The binder covers a patch of bacterial pyrrolysyl-tRNA synthetase where a strand bearing a tryptophan runs into a polar loop and then a helix. Lysines and arginines ring the patch, and the binder, an 88-residue miniprotein, lays its second and third helices across it. All structures and binding outcomes here are computed rather than measured.

Target sequence: MDEKIKEVKKQKVVRYIFKNQRLFQLINKVKLWPSRSGTLHGVKSLENRGKTMVVTTHCGESFVAWDSKNSRSARWLRNRWCKNPCKKCKIPEWKLTKYSQTVFTDARK

Starting binder: HFSHTKKGVKIALKIFRKLLKEALKEEEDEEEREDLEDMIEDAEDMIERIEEGKADRPTLTVIVDHMLDMMEFTGLYDKVMEEFKKAQ

Predicted starting complex, target first:
Amino acid sequence: MDEKIKEVKKQKVVRYIFKNQRLFQLINKVKLWPSRSGTLHGVKSLENRGKTMVVTTHCGESFVAWDSKNSRSARWLRNRWCKNPCKKCKIPEWKLTKYSQTVFTDARK
Amino acid sequence: HFSHTKKGVKIALKIFRKLLKEALKEEEDEEEREDLEDMIEDAEDMIERIEEGKADRPTLTVIVDHMLDMMEFTGLYDKVMEEFKKAQ
């Protein structure tokens, strides 16, 4: 019996991420950074500096932000207002698909 | 614009915090109340960071950027600036 031949039906994968979390935790889970220009960058690294954080993108840009529950970047990510992937970041399609299938939830209730 | 100094930023933050607390008293929606409480916490943390002498120039820039974002979210920019001018 060759169970490797049975193809598991592709199920839609839904990822749940809490809305009410600090920006550092959100970016660490999503690995995408929404710039104010409307470009979506691939996150290369994150540095936690206490109340501030540093995001480095795969295209070599660096962003510094307050690690807040109420940030512009978090709102833009949750609302999907940045739709243009940065070509220089070479974001893999599976990551963009995973993001498109993410549900931002108020599971605290 | 409010000042680019630690003193000016702190004054603006205290005015903003006051206005947020006033808005919280009138807000009945639980989700909106939580957003206001989170922004008050941010303002309080920022004031504390400045008062403890832990806000170097890059940190102060980040504080100003986030404060301006929160003022946009709440529509309180004009009121903060109006009170800031009176405090000079």
């Amino acid at each position: 019996m060759d169970e490797k031949i049975k193809e598991v039906k592709k199920q839609k994968v839904v990822r749940y991420i809490f809305k009410n979390q600090r920006l550092f935790q959100l970016i660490n889970k999503v690995k995408l950074w929404p710039s104010r220009s409307g470009t979506l960058h691939g996150v290369k690294s994150l540095e936690n500096r206490g109340k501030t954080m540093v995001v480095t993108t795969h295209c070599g840009e660096s962003f510094v932000a307050w690690d807040s529950k109420n940030s512009r970047s978090a709102r833009w990510l949750r609302n999907r207002w940045c739709k243009n992937p940065c070509k220089k970041c070479k974001i893999p399609e599976w990551k963009l698909t995973k993001y498109s299938q993410t549900v931002f939830t108020d599971a605290r209730k | 614009h409010f000042s680019h100094t630690k003193k000016g930023v702190k004054i603006a933050l205290k005015i903003f915090r006051k206005l947020l607390k006033e808005a919280l008293k009138e807000e009945e929606d639980e989700e909106e109340r939580e957003d206001l409480e989170d922004m008050i916490e941010d303002a309080e943390d920022m004031i504390e960071r400045i008062e403890e002498g832990k806000a170097d120039r890059p940190t102060l820039t980040v504080i100003v950027d986030h404060m301006l974002d929160m003022m946009e979210f709440t529509g309180l920019y004009d009121k903060v600036m109006e009170e800031f001018k009176k405090a000079q």

Every mutation is in the binder, and each design is compared with its parent, the best design up to that point.

Is Asp42 to Tyr predicted to make a better binder? Asp42, on helix 2, hydrogen-bonds to the target's Ser68. No, it is predicted to be far worse, and the model cannot place the binder with confidence. A bulky ring probably does not fit where a short carboxylate meets the loop.

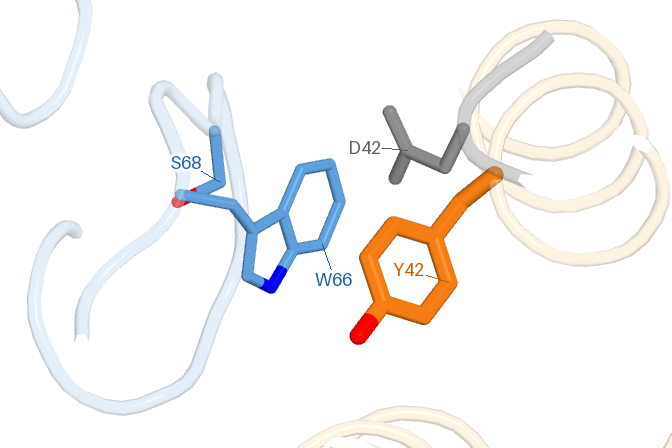
Asp42 to Tyr near the target's Trp66 and Ser68, with the old side chain gray, the new one orange and target residues blue. Throughout, dashed lines are the polar contacts of just the one model drawn; the description keeps to bonds found in a majority of the models.

Suppose we swap Glu30 to Asp, Glu41 to Lys and His66 to Lys: is that an upgrade? Glu30 has no lasting contact, Glu41 pairs with the target's Arg22, and His66 rests on its Trp66 and hydrogen-bonds to Ser68. The prediction is a steep downgrade, with no reliable docking. Both lysines bring positive charge to a positive surface, though neither is tested alone.

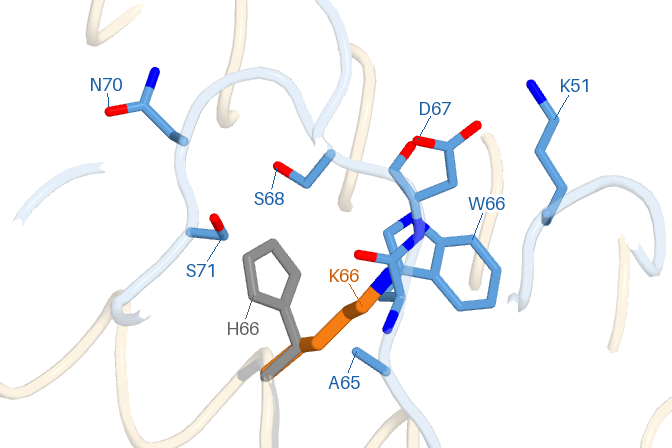
His66 to Lys, overlaid on the parent's pose, near the target's Trp66, Ser68 and Asn70.

Does Asp42 to Leu with His66 to Asn outperform the parent? Both original residues hydrogen-bond to the target's Ser68. No, it underperforms badly in the prediction, and its placement is uncertain. Leucine cannot make that bond and asparagine lacks histidine's ring, so either could be responsible.

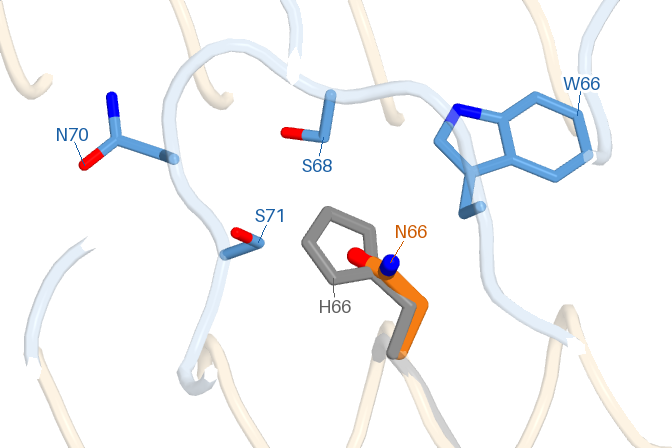
His66 to Asn, overlaid on the parent's pose, beside the target's Trp66 and Ser68.

Is Asp69 to Met a gain or a loss? On helix 3, Asp69 forms salt bridges with the target's Arg36 and Arg72. It is a large predicted loss, again without a trustworthy pose. Methionine is uncharged, which suggests that these arginines need an acidic partner.

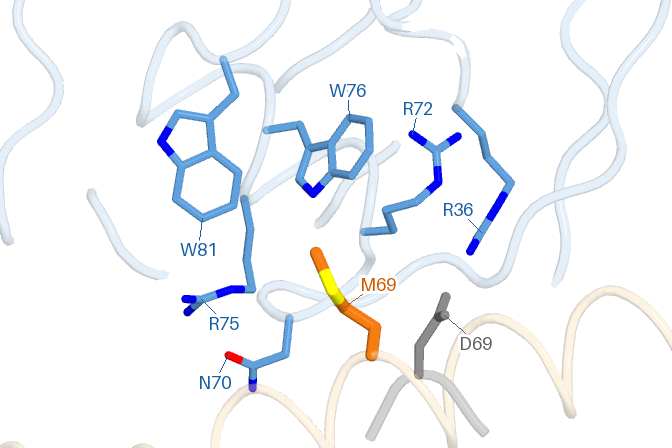
Asp69 to Met among the target's Arg36, Arg72 and Arg75.

Do Met39 to Lys, Thr59 to Ile and Met81 to Ile make a better binder? Met39 lies against the target's Asn70, Thr59 grazes its Thr52, and Met81 makes no consistent contact. Yes, the design is predicted better and becomes the parent. Lys39 still lies against Asn70 and adds a hydrogen bond, while the isoleucines change no contacts. That bond may help, but the credit belongs to the trio.

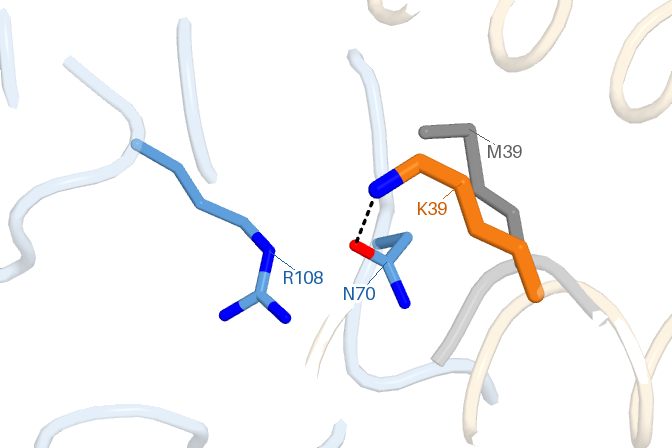
Met39 to Lys near the target's Asn70 and Arg108.

Would Val62 to Met be an upgrade? Val62, on helix 3, sits on the target's strand at Val64, Ala65 and Trp66. No, it is a major downgrade in the model. Methionine touches the same residues, but the binder's His66 loses its hydrogen bond to Ser68, and new contacts elsewhere do not compensate. The longer side chain may disturb how the helix seats.

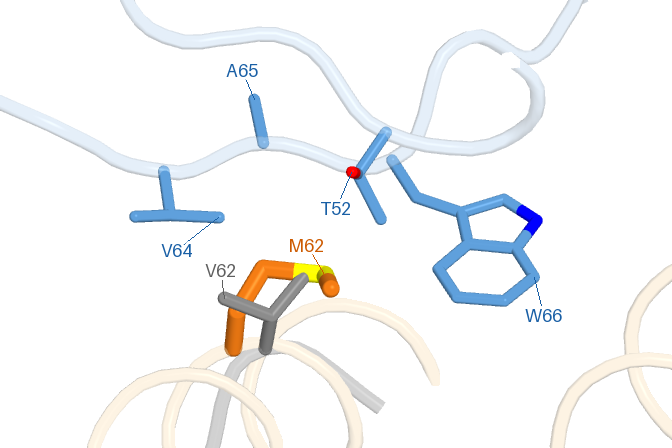
Val62 to Met against the target's Val64, Ala65 and Trp66.

Does Arg49 to Tyr outperform the parent? The binder's Arg49, on helix 2, only brushes the target's Thr52. Yes, it is predicted to outperform, and Tyr49 is carried forward. The ring settles against the target's Lys51 and Trp66, and several salt bridges rearrange, with Asp65 taking over the target's Arg36 from Asp69. Adding aromatic packing while removing a positive charge near Lys51 plausibly explains the gain.

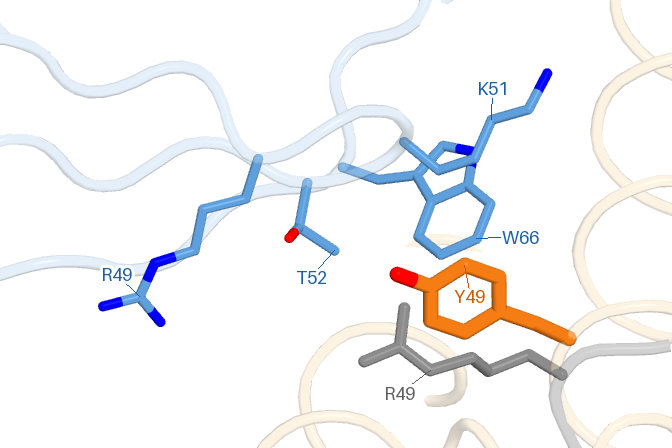
Arg49 to Tyr by the target's Lys51, Thr52 and Trp66.

Is Glu34 to Asp with Lys39 to Ala a gain or a loss? Glu34 skims the target's Arg108, and Lys39 bonds to its Asn70. Seemingly neither: the prediction is a wash, so the parent stays. Neither new residue holds a contact, but the binder's Asp35 picks up Asn70, and Asp38 switches from the target's Arg108 to Lys69. The Lys39 bond therefore looks replaceable.

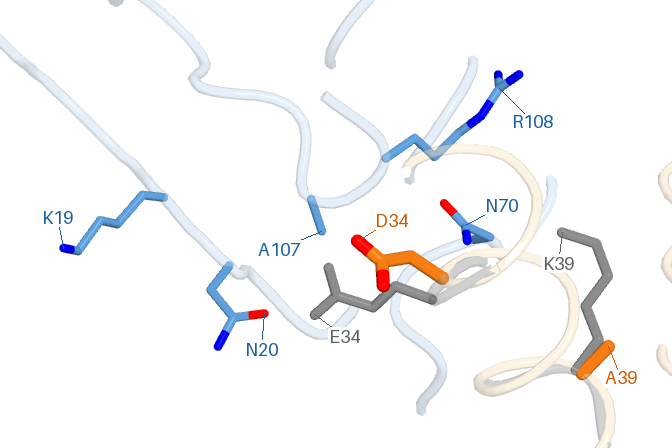
Glu34 to Asp and Lys39 to Ala near the target's Asn70 and Arg108.

Is Asp35 to Trp with Lys39 to Gln the better binder? Asp35 forms a salt bridge with the target's Arg108, along helix 2 from the Lys39 bond to Asn70. No, it is predicted worse. The binder shifts, with Trp35 lying on the target's Asn70 and Gln39 hardly reaching it. Bridges to the target's Arg108 and Arg72 disappear, perhaps because the large neutral ring displaces the helix.

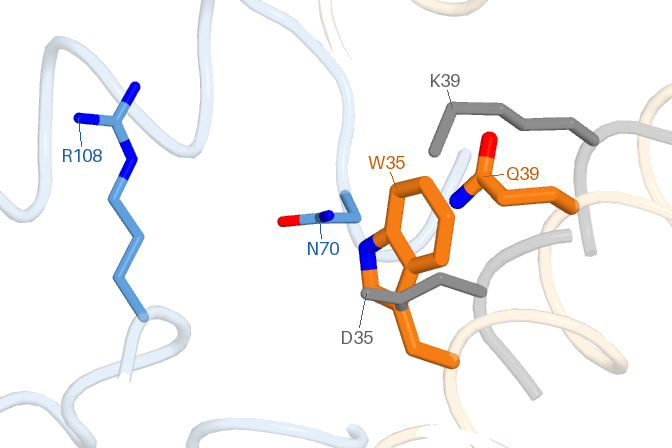
Asp35 to Trp and Lys39 to Gln beside the target's Asn70 and Arg108.

Suppose Glu22 goes to Lys and Glu34 to Arg: would that be an upgrade? Glu22, on helix 1, has no regular contact, and Glu34 is at the fringe of the target's Arg108. Yes, it is a predicted upgrade, and the new parent. Lys22 stays out of contact, Arg34 packs against Arg108 despite their like charges, and Asp42 gains a hydrogen bond to the target's Asn70. Arginines can stack, and nearby binder acids may offset the repulsion, but the two mutations are not tested separately.

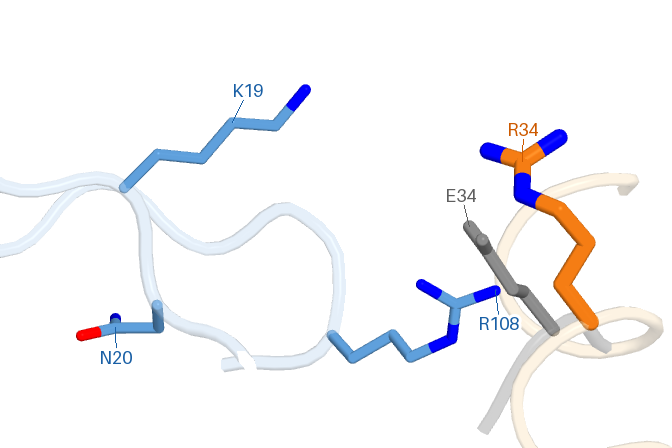
Glu34 to Arg near the target's Lys19, Asn20 and Arg108.

Does combining Glu31 to Tyr, Ile59 to Gln and Phe73 to Tyr outperform the parent? Glu31 has no stable partner, Ile59 grazes the target's Val64, and Phe73 leans on its Arg75. No, it is predicted to underperform by a wide margin. Tyr73 keeps Arg75, Gln59 bonds to the target's Thr52, and Tyr31 brushes its Arg15 and Tyr16. However, the binder moves and loses salt bridges to the target's Arg108 and Lys109, which may outweigh the new contacts.

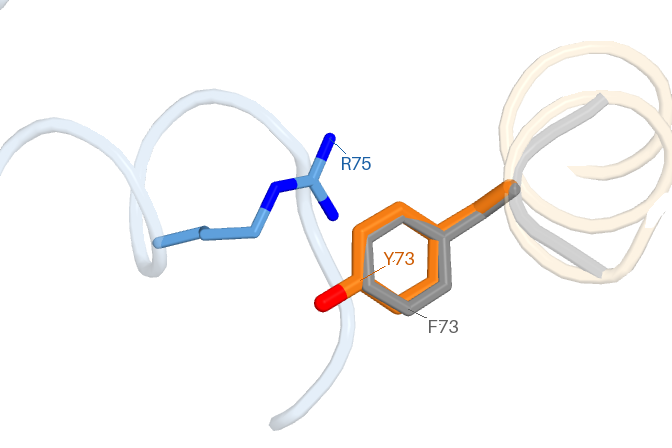
Phe73 to Tyr at the target's Arg75, with the parent overlaid on the new pose.

Is Met71 to Leu a gain or a loss? Met71 is on helix 3 and has no steady contact with the target. Seemingly a loss, as modelled. Leucine makes no contact either, yet salt bridges shuffle, and those from the binder's Glu32, Asp38 and Asp65 drop out. The cause is unclear, though packing within the binder may change.

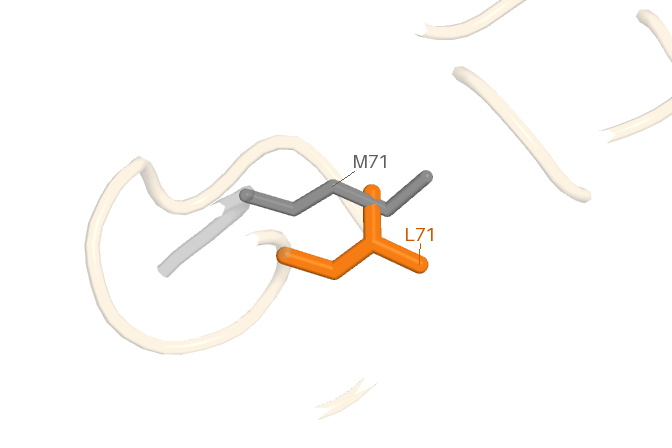
Met71 to Leu, with no target residue near enough to draw.

Do Glu31 to Gln and Asp35 to Glu give a better binder? Glu31 is unpartnered, while Asp35 pairs with the target's Arg108. No, the result is predicted worse. Gln31 bonds to the target's Asp106, but Glu35 leaves Arg108 and merely brushes Asn70, and Glu32 lets go of the target's Lys109. Keeping the charge at position 35 may not be enough if the reach changes.

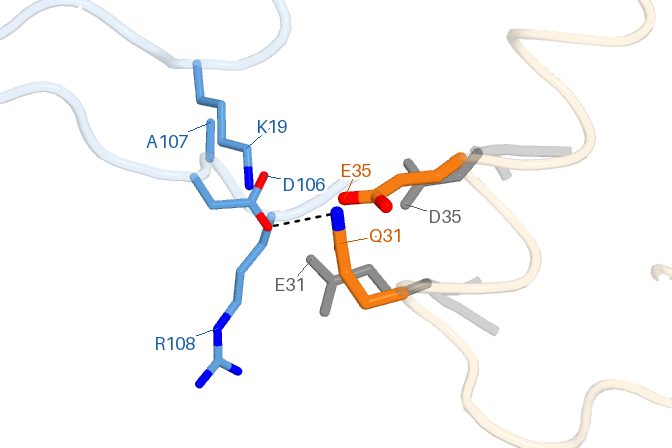
Asp35 to Glu and Glu31 to Gln near the target's Asp106 and Arg108.

Would Glu32 to Lys with Ile63 to Val be an upgrade? Glu32 bridges to the target's Lys109, and Ile63 presses on its Trp66. No, the model shows a large downgrade. Lys32 finds no partner, Val63 still touches Trp66, and Asp42 loses its bond to the target's Asn70. Charge reversal and thinner cover over the tryptophan could both contribute.

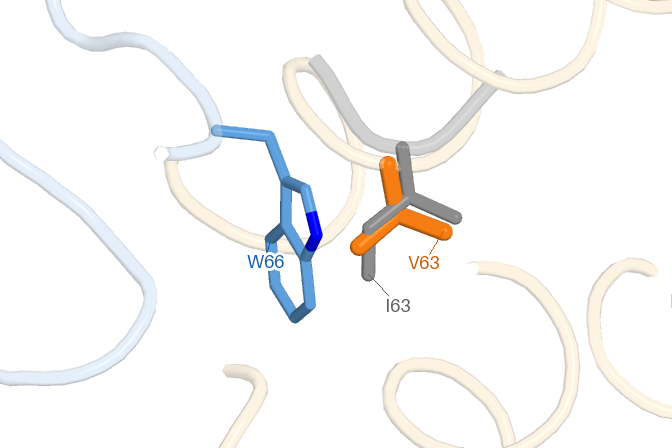
Ile63 to Val against the target's Trp66.

Does Asp38 to Glu outperform the parent? Asp38, on helix 2, forms a salt bridge with the target's Arg108. No, it falls far behind in the prediction. Glu38 pairs with the target's Lys69 instead, and Glu32 loses Lys109. The extra methylene seems to loosen the hold on that loop, although an earlier design tolerates the same switch of partner with aspartate.

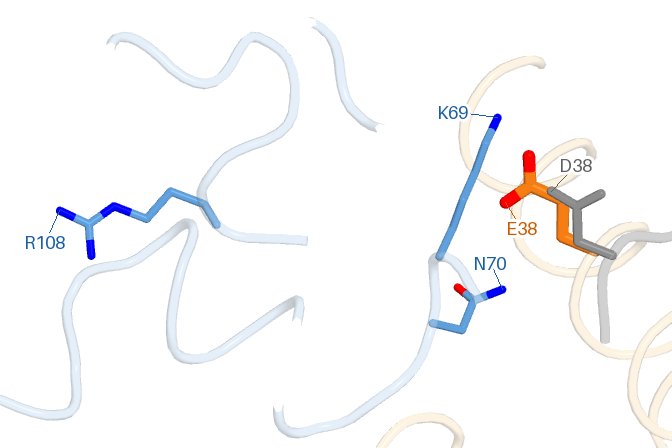
Asp38 to Glu near the target's Lys69 and Arg108.

Is Asp38 to Glu a gain or a loss when joined by Glu31 to Leu? In the parent, Asp38 holds the target's Arg108 and Glu31 has no settled contact. It is a predicted loss, though a milder one. Glu38 again turns to the target's Lys69 and Leu31 grazes its Asp106, but the Glu32 bridge survives. Leu31 may soften the cost without erasing it.

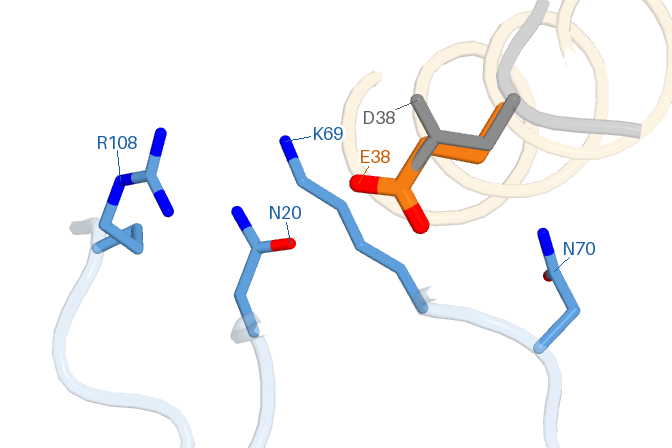
Asp38 to Glu among the target's Lys69, Asn70 and Arg108.

Is Asp42 to Ser with Tyr49 to Phe the better binder? Asp42 hydrogen-bonds to the target's Ser68 and Asn70, and Tyr49 rests on its Lys51 and Trp66. No, it is predicted far worse. Phe49 keeps that packing, while Ser42 scarcely reaches the target and the bridges from Glu32 and Asp38 break or move. Losing aspartate is the likelier cause, given the other results at position 42, but the missing tyrosine hydroxyl may matter too.

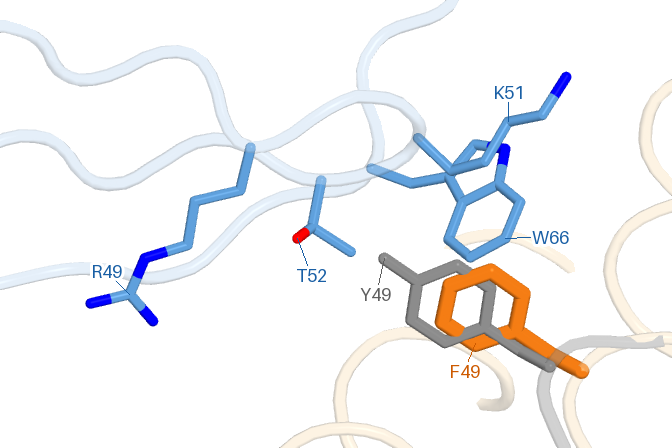
Tyr49 to Phe beside the target's Lys51 and Trp66.

The best design overall carries Glu22 to Lys, Glu34 to Arg, Met39 to Lys, Arg49 to Tyr, Thr59 to Ile and Met81 to Ile. It is predicted to bind far better than the starting design, with a confidently modelled interface.

Final binder: HFSHTKKGVKIALKIFRKLLKKALKEEEDEEERRDLEDKIEDAEDMIEYIEEGKADRPILTVIVDHMLDMMEFTGLYDKVIEEFKKAQ

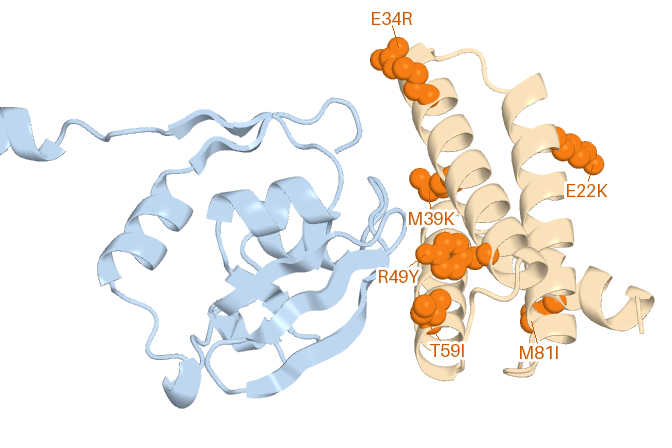
The final complex, with the target pale blue, the binder pale orange and side chains that differ from the start as orange spheres.

The predictions favor a snug cover for the target's Trp66, made of the binder's Met46, Val62, Ile63 and His66, with an aromatic residue at position 49. They prefer compact valine to methionine at 62. Beside this core, they favor the binder's Asp42 and His66 as hydrogen-bond partners for the Ser68 loop.

Around the rim, the predictions favor acids facing the target's basic residues: Asp69 for Arg72 and Arg75, Asp35 and Asp38 for Arg108, and Glu32 for Lys109. The binder's Glu41, Asp45 and Asp65 add further bridges, while position 39 appears more forgiving. Positive charge is tolerated in places, as Arg34 and Lys39 show. The changes to avoid are bulk at 42 or 62, a neutral residue such as methionine at 69, a longer acid at 38 and, on evidence from combined mutations, lysine in place of a paired acid.